# Mutating a minibinder against a Glutamicibacter protein

The target is a peptidoglycan binding-like domain-containing protein from Glutamicibacter, possibly just one domain of it.

Target sequence: MADYPGKKDPNIDGSFSWQNKVNLQRYLQNVGYYSNARECDGDWGYWTTLAIQQFLRTKYRWGYPKTRMYAGALDGKFRNMTKKAMGDAAGYLIGITGKPSYMSRLCGAGSCTVAWPNKNVVKQWQQWLNYNHA

Starting binder sequence: MSPRLREEAERLRQRLLEAARNGPSRLERRKGAERAFLHFNRRAEAEGFSLSEQDEAVDEVHRQVARELAAEGISVPPALLQ

Backbone model:
């Protein structure tokens, strides 16, 4: 049964839509980072940011010196360290979709040169969400 | 590595292998891997393991899982490598 993502937003345009936000919340809820008691309503406030931080804190850049995608505080504040982690994740965590990477040549020795909300970072997250919809 | 961290790393290894071997779909294999990492990180925070020790343990688990799946002819899903 395909619990997440329940809906696909076909637009990979670098503008992170309300449907993209809901789909990310649903993914994080399905794997355990976003509480089942919370609505996936597209509100990127404290609780959604906290779930993103917890998710990215559990992830490593595979094949490079082991460092976490997010090693900052679990504070629910979507600031520069979280934005950088979203960029690095686009390059090293969110990979195989059967499509060329939007992060091509934007990442090097374990980190990427762009961060959220760079257009390529957002496109890579959008593509990854579409890949995980079923 | 402390005995408690070694125990948690072994549980992570087993859960990642289980997800890769038995997940009925790409999505289910990914969910299983994500839950395995979530469990490991929650235990690590509760036990107070240093991030350096955790990072070394995860690196070893990744090598073990990749080796075991390759020996079985199982394609390693990206979520198990990330």
């Amino acid at each position: 049964m395909a619990d997440y993502p329940g809906k696909k937003d076909p637009n990979i345009d670098g503008s992170f839509s309300w449907q993209n936000k809901v789909n990310l919340q649903r993914y994080l809820q399905n794997v355990g980072y976003y509480s089942n008691a919370r609505e996936c309503d597209g509100d990127w406030g404290y609780w959604t940011t906290l779930a993103i931080q917890q998710f990215l804190r559990t992830k490593y850049r595979w094949g490079y010196p082991k460092t976490r995608m997010y090693a900052g505080a679990l504070d629910g504040k979507f600031r520069n360290m979280t934005k950088k982690a979203m960029g690095d994740a686009a390059g090293y965590l969110i990979g195989i979709t059967g499509k060329p990477s939007y992060m091509s040549r934007l990442c090097g020795a374990g980190s990427c040169t762009v961060a959220w909300p760079n257009k390529n970072v957002v496109k890579q997250w959008q593509q990854w969400l579409n890949y995980n919809h079923a | 590595m402390s005995p408690r961290l070694r125990e948690e790393a072994e549980r992570l290894r087993q859960r990642l292998l289980e997800a890769a071997r038995n997940g009925p779909s790409r999505l289910e294999r990914r969910k299983g891997a994500e839950r395995a990492f979530l469990h490991f990180n929650r235990r690590a925070e509760a036990e107070g393991f240093s991030l350096s020790e955790q990072d070394e343990a995860v690196d070893e688990v990744h090598r073990q899982v990749a080796r075991e799946l390759a020996a079985e002819g199982i394609s390693v899903p990206p979520a198990l490598l990330q």

Every structure and binding outcome here comes from computation, not measurement.

## 1. Binder positions 80 and 81

With phenylalanine in place of Leu80 and lysine in place of Leu81, does the mutant bind more tightly than the parent (the best design so far)?

Prediction: No, less tightly. Neither leucine, both in the binder's tail loop, has a steady target contact, and the mutant cannot be placed reliably, so contacts offer no explanation. The starting design remains the parent.

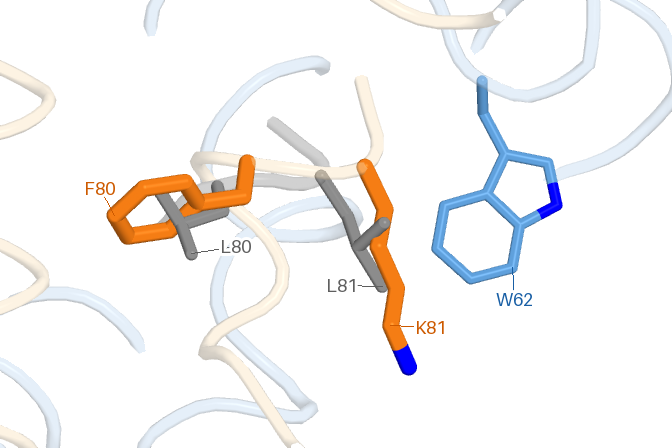
Phenylalanine and lysine in place of Leu80 and Leu81 near target Trp62, with old side chains gray, new ones orange and target residues blue. In every panel, a dashed line is a polar contact in that particular model; the description keeps to bonds found in a majority of the models.

## 2. Binder positions 34 and 55

Is threonine in place of Glu34, with asparagine in place of Asp55, a gain or a loss for binding?

Prediction: Seemingly a loss. Glu34, on the binder's second helix, forms a salt bridge with target Lys59. Asp55, on its third, forms one with target Arg68. Both replacements are neutral, which may explain why no dependable pose emerges.

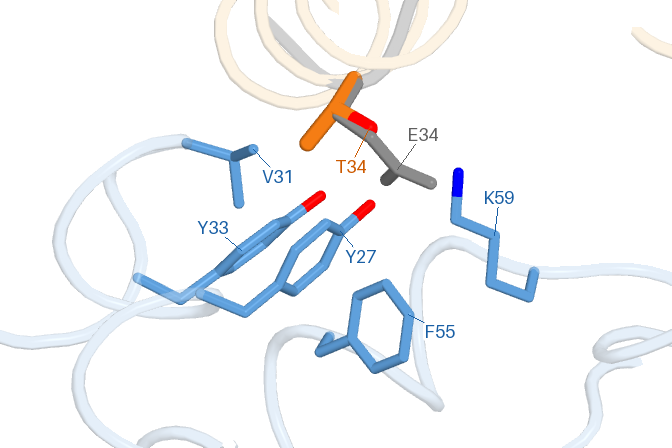
Threonine in place of Glu34, overlaid on the parent's pose near target Val31, Phe55 and Lys59.

## 3. Binder positions 55 and 82

How does phenylalanine in place of Asp55, with asparagine in place of Gln82, affect binding?

Prediction: Negatively, most likely. The pose is uncertain. Gln82 only grazes the target, whereas Asp55 hydrogen-bonds to target Tyr60 as well as pairing with Arg68. Phenylalanine can do neither, making it the likelier cause.

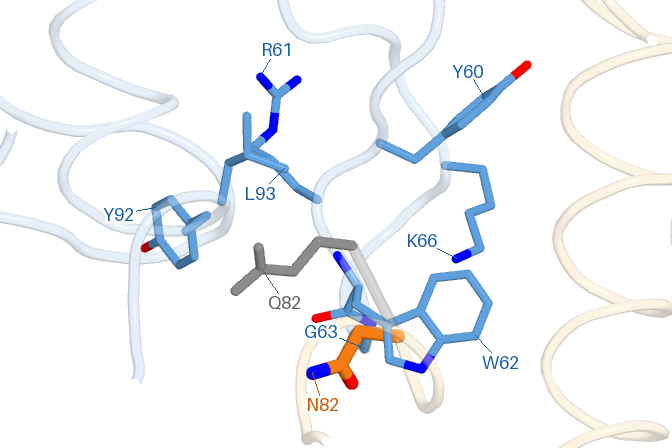
Asparagine in place of Gln82, overlaid on the parent's pose near target Tyr60, Trp62 and Leu93.

## 4. Binder positions 34 and 81

Is binding better with isoleucine in place of Glu34 and arginine in place of Leu81?

Prediction: No, it is worse. Isoleucine might preserve Glu34's packing against target Val31 and Phe55, but it cannot pair with Lys59. The model settles on no convincing pose, hinting that packing alone is insufficient here.

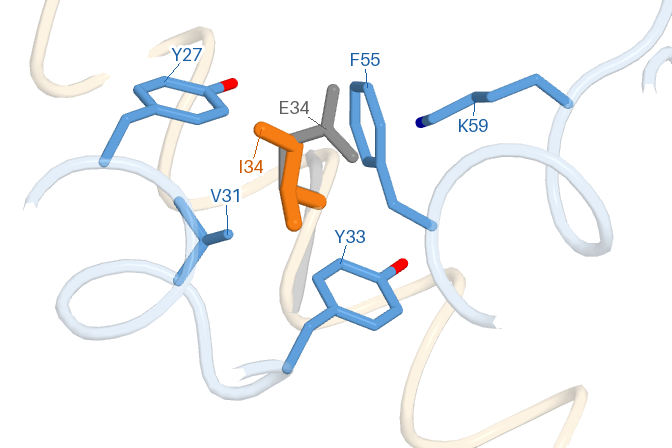
Isoleucine in place of Glu34, superimposed on the parent's pose near target Val31, Phe55 and Lys59.

## 5. Binder positions 27 and 81

Does tyrosine in place of Leu27, with lysine in place of Leu81, make binding tighter?

Prediction: No, about as tight. Position 27, on the second helix, trades packing against target Tyr4 for Asn132, while Lys81 brushes target Trp62. Since lysine is tolerated here, Phe80 becomes the main suspect in mutant 1. The parent stays.

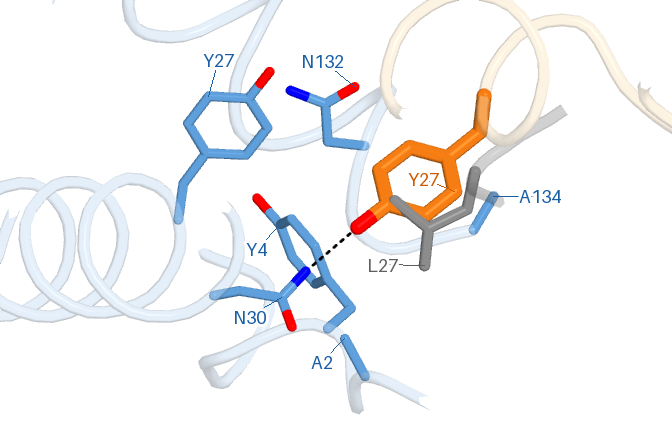
Tyrosine in place of Leu27, near target Tyr4 and Asn132.

## 6. Binder positions 31, 58 and 82

Do glutamate in place of Lys31, leucine in place of Val58 and leucine in place of Gln82 add up to a gain or a loss?

Prediction: Seemingly a loss. In the parent, Lys31 rests against target Asn30 and Val31, and Val58 against target Tyr60. Reversing a charge or enlarging a packed side chain could each disturb the fit, but without a reliable pose the cause stays open.

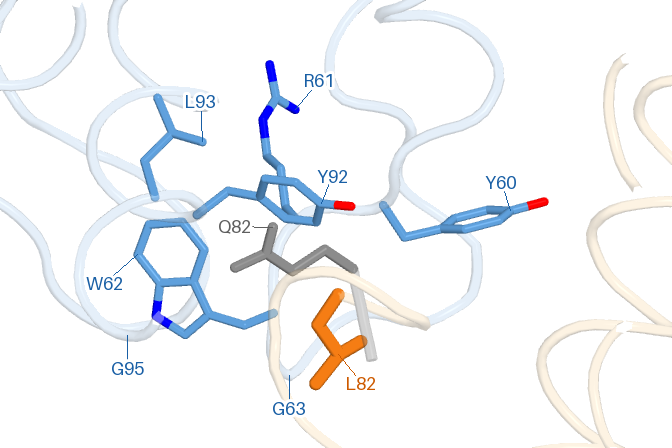
Leucine in place of Gln82, near target Tyr60, Trp62 and Leu93.

## 7. Binder positions 34 and 45

What is the impact on binding of lysine in place of Glu34 and glutamine in place of Glu45?

Prediction: Negative, most likely. Glu45 hardly reaches the target, but lysine at 34 puts a positive charge where the parent pairs with target Lys59. Repulsion is a plausible reason, though the mutant's placement is unresolved.

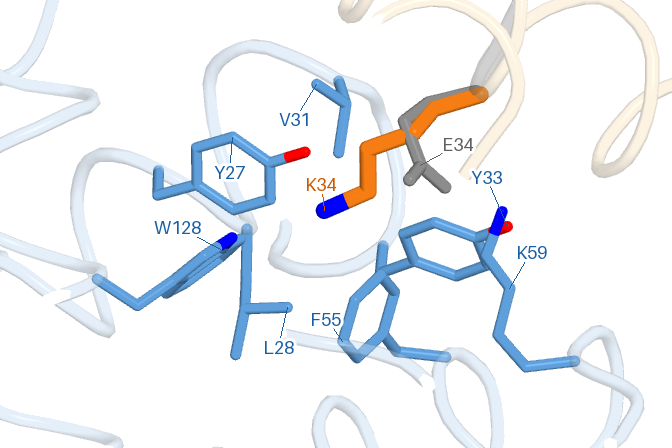
Lysine in place of Glu34, laid over the parent's pose near target Val31, Phe55 and Lys59.

## 8. Binder positions 26 and 38

Is binding better with leucine in place of Arg26 and phenylalanine in place of Leu38?

Prediction: Not better; essentially unchanged. Leu26 gives up arginine's hydrogen bond to target Tyr131, and Phe38 covers target Gly32 and Tyr33 as leucine does. Binder Arg35 gains a hydrogen bond, while Arg30 and Asn41 lose theirs. These bonds may be dispensable or offset by the gain. The parent stays.

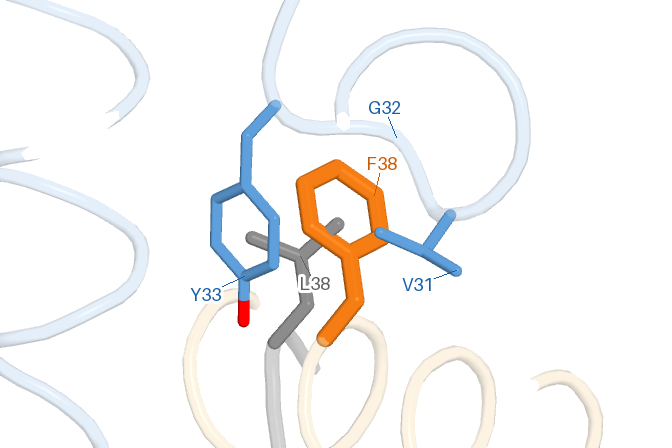
Phenylalanine in place of Leu38, beside target Val31, Gly32 and Tyr33.

## 9. Binder positions 26 and 54

Does the mutant with valine in place of Arg26 and aspartate in place of Gln54 bind more tightly than the parent?

Prediction: No, less tightly. No trustworthy pose is found. Mutant 8 tolerates losing Arg26, so the trouble may be valine's poor fit to a helix, or an aspartate too short to keep binder Gln54's hydrogen bond to target Arg68.

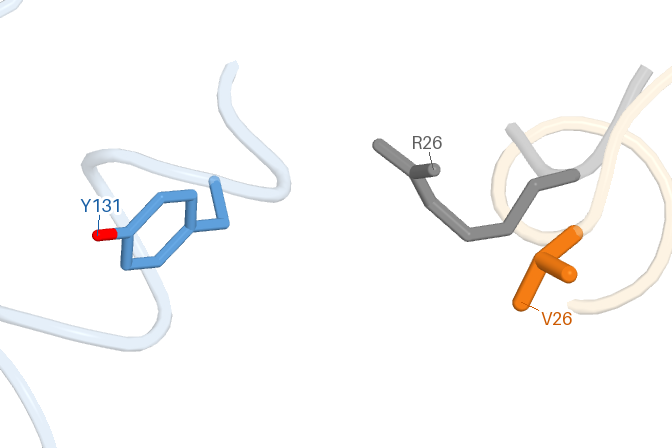
Valine in place of Arg26, near target Tyr131.

## 10. Binder positions 30 and 81

Is histidine in place of Arg30, with methionine in place of Leu81, a gain or a loss?

Prediction: Seemingly a large gain. Arg30 packs against target Tyr27 and hydrogen-bonds to Asn132. His30 instead lies against target Ile96 and Trp128, a nonpolar surface that may suit a compact ring better than a long, charged chain.

Met81 adds a backbone hydrogen bond to target Lys66. The whole binder shifts, bringing its Leu27 against target Tyr131 and its His62 against target Tyr64. Neither mutation can take sole credit, and both enter the new parent.

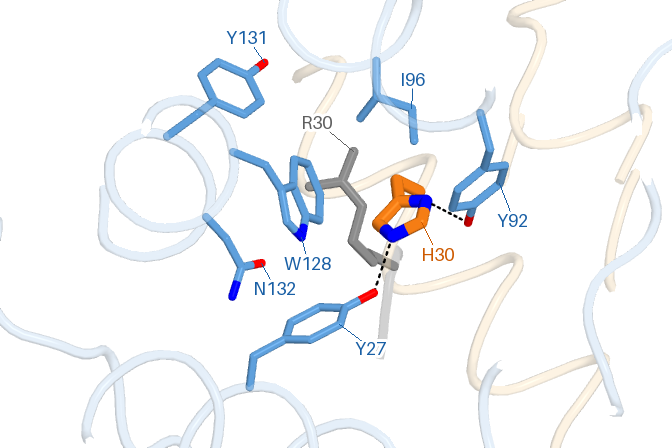
Histidine in place of Arg30, among target Tyr27, Ile96, Trp128 and Asn132.

## 11. Binder positions 51 and 58

How does aspartate in place of Leu51, with tryptophan in place of Val58, affect binding?

Prediction: Very negatively, most likely. Both sit on the third helix, with Leu51 skimming target Arg57 and Arg68, and Val58 against target Tyr60. Tryptophan may be too bulky there, but the pose is too uncertain to tell.

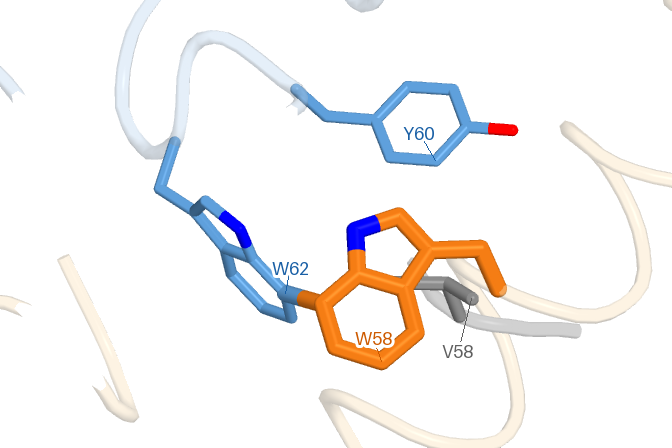
Tryptophan in place of Val58, near target Tyr60 and Trp62.

## 12. Binder positions 34 and 78

Is binding better with lysine in place of Glu34 and threonine in place of Pro78?

Prediction: No, it is far worse. Glu34 now hydrogen-bonds to target Tyr27 besides pairing with Lys59, and Pro78 holds the tail against target Trp62 and Gly95. Charge reversal and a looser tail could both contribute, and no credible pose remains.

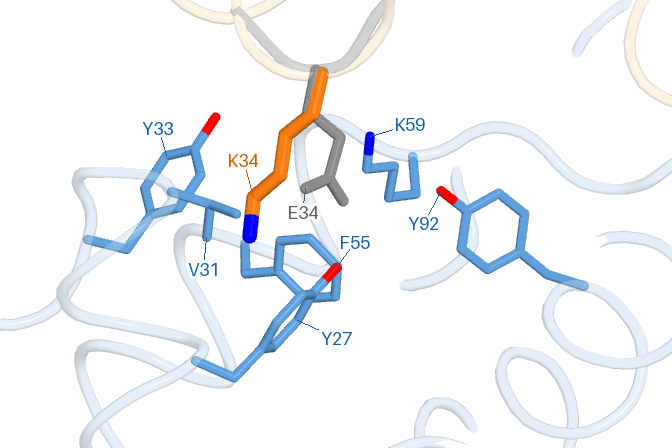
Lysine in place of Glu34, overlaid on the parent's pose near target Tyr27, Lys59 and Tyr92.

## 13. Binder positions 41, 42 and 54

Do histidine in place of Asn41, phenylalanine in place of Arg42 and glutamate in place of Gln54 make binding tighter?

Prediction: No, far less tight. His41 extends asparagine's packing from target Thr58 to Tyr60, and Glu54 turns a hydrogen bond with target Arg68 into a salt bridge. Phe42, like the arginine, finds no steady partner. Binder Asp59 and His62 lose contacts around target Tyr64 and Lys66, which may outweigh those additions.

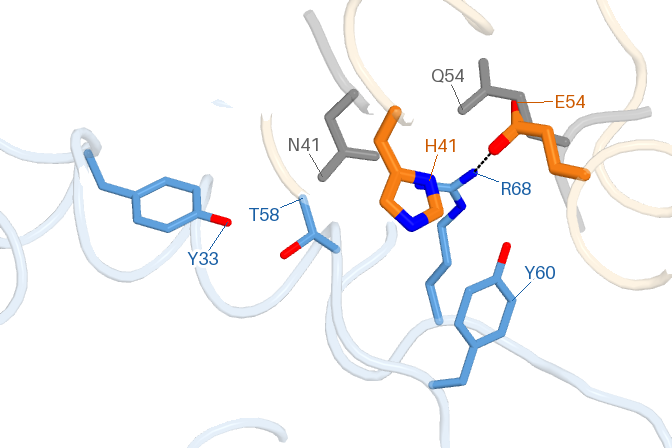
Histidine and glutamate in place of Asn41 and Gln54, near target Thr58, Tyr60 and Arg68.

## 14. Binder positions 79 and 82

Is glutamate in place of Ala79, with asparagine in place of Gln82, a gain or a loss?

Prediction: Seemingly a gain. The longer Glu79 packs against target Tyr92 as well as Ile96. Position 82 leaves Tyr92 to lie against target Tyr60 and hydrogen-bond to its backbone. Together they probably secure the tail, and both pass into the new parent. Asn82 also appears in mutant 3, adding to the suspicion on that mutant's Phe55.

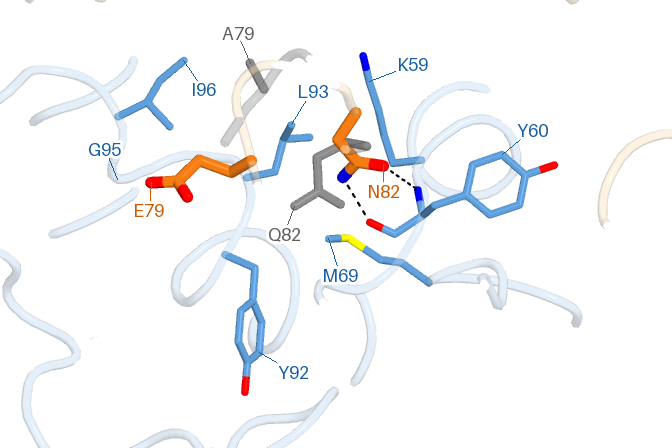
Glutamate and asparagine in place of Ala79 and Gln82, near target Tyr60, Tyr92 and Ile96.

## 15. Binder positions 30, 58 and 82

What is the impact of arginine in place of His30, isoleucine in place of Val58 and glutamine in place of Asn82?

Prediction: Strongly negative, most likely. The binder shifts, Arg30 leaves target Ile96 for Tyr27 and Asn132, and Gln82 loses the hydrogen bond to target Tyr60. Ile58 still packs against Tyr60, so the two reversions are the likelier causes, though neither is tested alone.

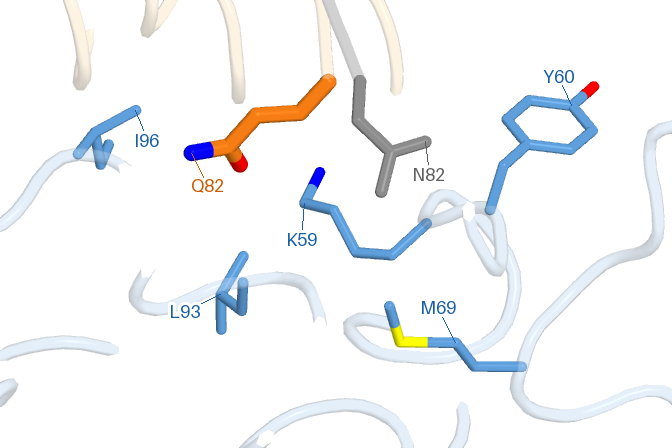
Glutamine in place of Asn82, near target Lys59, Tyr60 and Ile96.

## 16. Binder positions 37, 51 and 63

Is binding better with leucine in place of Phe37, phenylalanine in place of Leu51 and glutamate in place of Arg63?

Prediction: No, it is much worse. Phe51 gains packing against target Arg68, but position 37 loses target Tyr60 and position 63 loses target Tyr64. The binder moves, taking His30 off target Ile96. The lost packing probably outweighs the new contact.

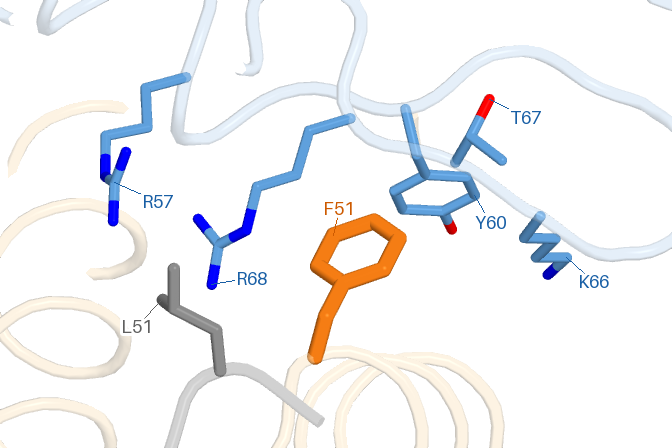
Phenylalanine in place of Leu51, near target Arg57 and Arg68.

## 17. Binder positions 27 and 55

Does valine in place of Leu27, with phenylalanine in place of Asp55, give tighter binding than the parent?

Prediction: No, far weaker. The shorter valine may miss target Tyr131, and phenylalanine again removes Asp55's polar links to target Tyr60 and Arg68. As with every replacement of Asp55, the pose becomes unreliable.

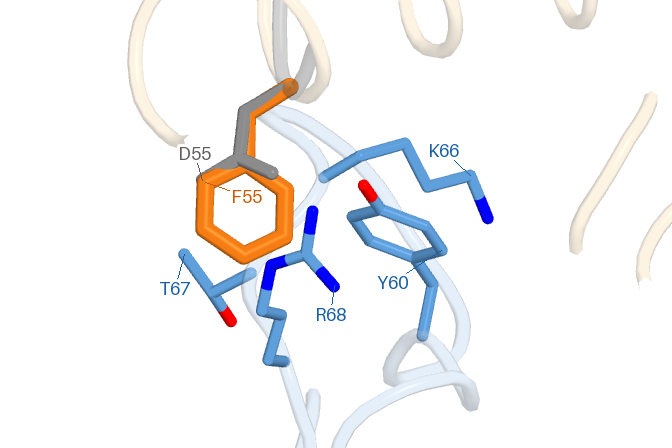
Phenylalanine in place of Asp55, superimposed on the parent's pose near target Tyr60 and Arg68.

## 18. Binder positions 38, 41 and 42

Are alanine in place of Leu38, histidine in place of Asn41 and phenylalanine in place of Arg42 a gain or a loss?

Prediction: Seemingly a large gain. The binder repositions, and Ala38 keeps leucine's contact with target Tyr33 while adding Gly32 and a backbone hydrogen bond to Tyr33. His41 extends from target Thr58 to Arg57 and Gln54, hydrogen-bonding to the latter. Phe42 packs against target Tyr33 and Gln54, where arginine only grazes Gly32.

The same two rings accompany a predicted loss in mutant 13. Small alanine may let them reach the target, although that mutant also differs at 54, 79 and 82. All three mutations enter the new parent.

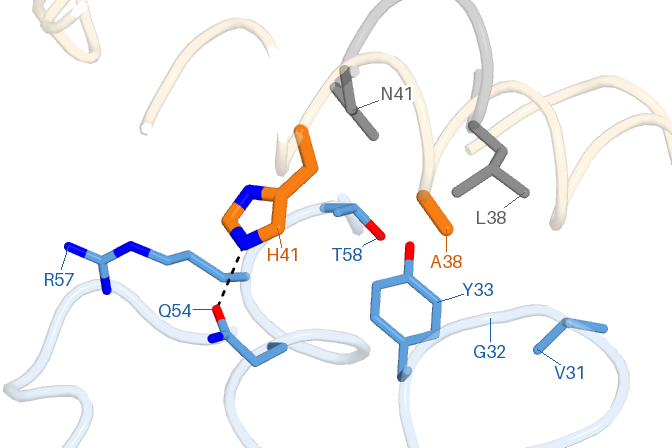
Alanine and histidine in place of Leu38 and Asn41, near target Gly32, Tyr33, Gln54 and Thr58.

## 19. Binder positions 27 and 51

How does lysine in place of Leu27, with aspartate in place of Leu51, affect binding?

Prediction: Very negatively, most likely. Both keep their packing. Lys27 adds a hydrogen bond to target Tyr131's backbone, and Asp51 adds salt bridges to target Arg57 and Arg68. However, binder Ala38 and His41 lose their hydrogen bonds, suggesting that the new attractions disturb a more valuable fit.

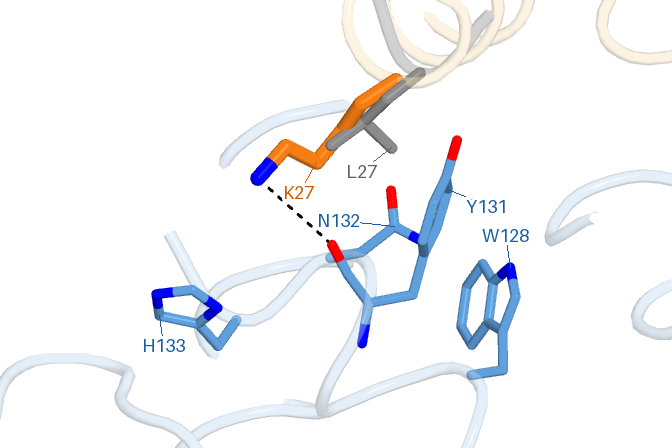
Lysine in place of Leu27, near target Tyr131 and Asn132.

## What the predictions favor

Mutant 18 is the best design overall, with a confidently modelled interface and far better predicted binding than the start. It carries His30, Ala38, His41, Phe42, Glu79, Met81 and Asn82.

Final binder sequence: MSPRLREEAERLRQRLLEAARNGPSRLERHKGAERAFAHFHFRAEAEGFSLSEQDEAVDEVHRQVARELAAEGISVPPELMN

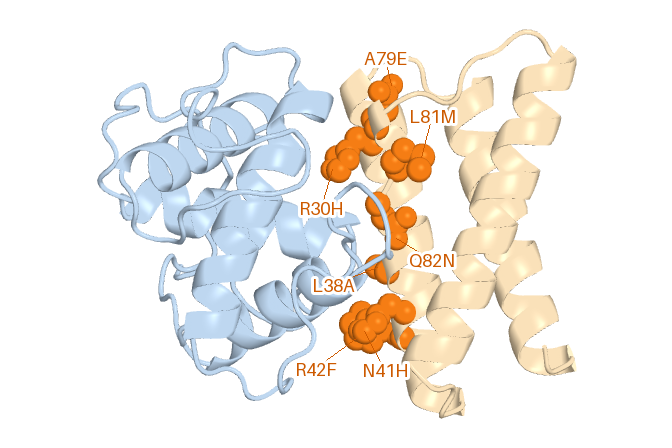
The final complex, with the target pale blue, the binder pale orange and side chains that differ from the start as orange spheres.

The predictions favor two acidic anchors on the binder: Glu34 facing target Lys59, and Asp55 facing target Tyr60 and Arg68. Every mutant that replaces either is predicted to bind worse, though each carries another mutation too.

Along the second helix, they favor leucine at 27 against target Tyr131 and Asn132, and histidine at 30 against target Tyr27, Ile96 and Trp128. Small Ala38 and the rings of His41 and Phe42 are favored as a set, covering target Gly32, Tyr33, Gln54, Arg57 and Thr58. In the tail, they favor Glu79 and Met81 alongside Asn82, whose short amide side chain sits by target Tyr60.

They argue against removing or reversing the anchoring charges, and more tentatively against enlarging Val58 or replacing Leu51. They also warn against chasing salt bridges: new ones to the target's arginines accompany large predicted losses when contacts elsewhere give way.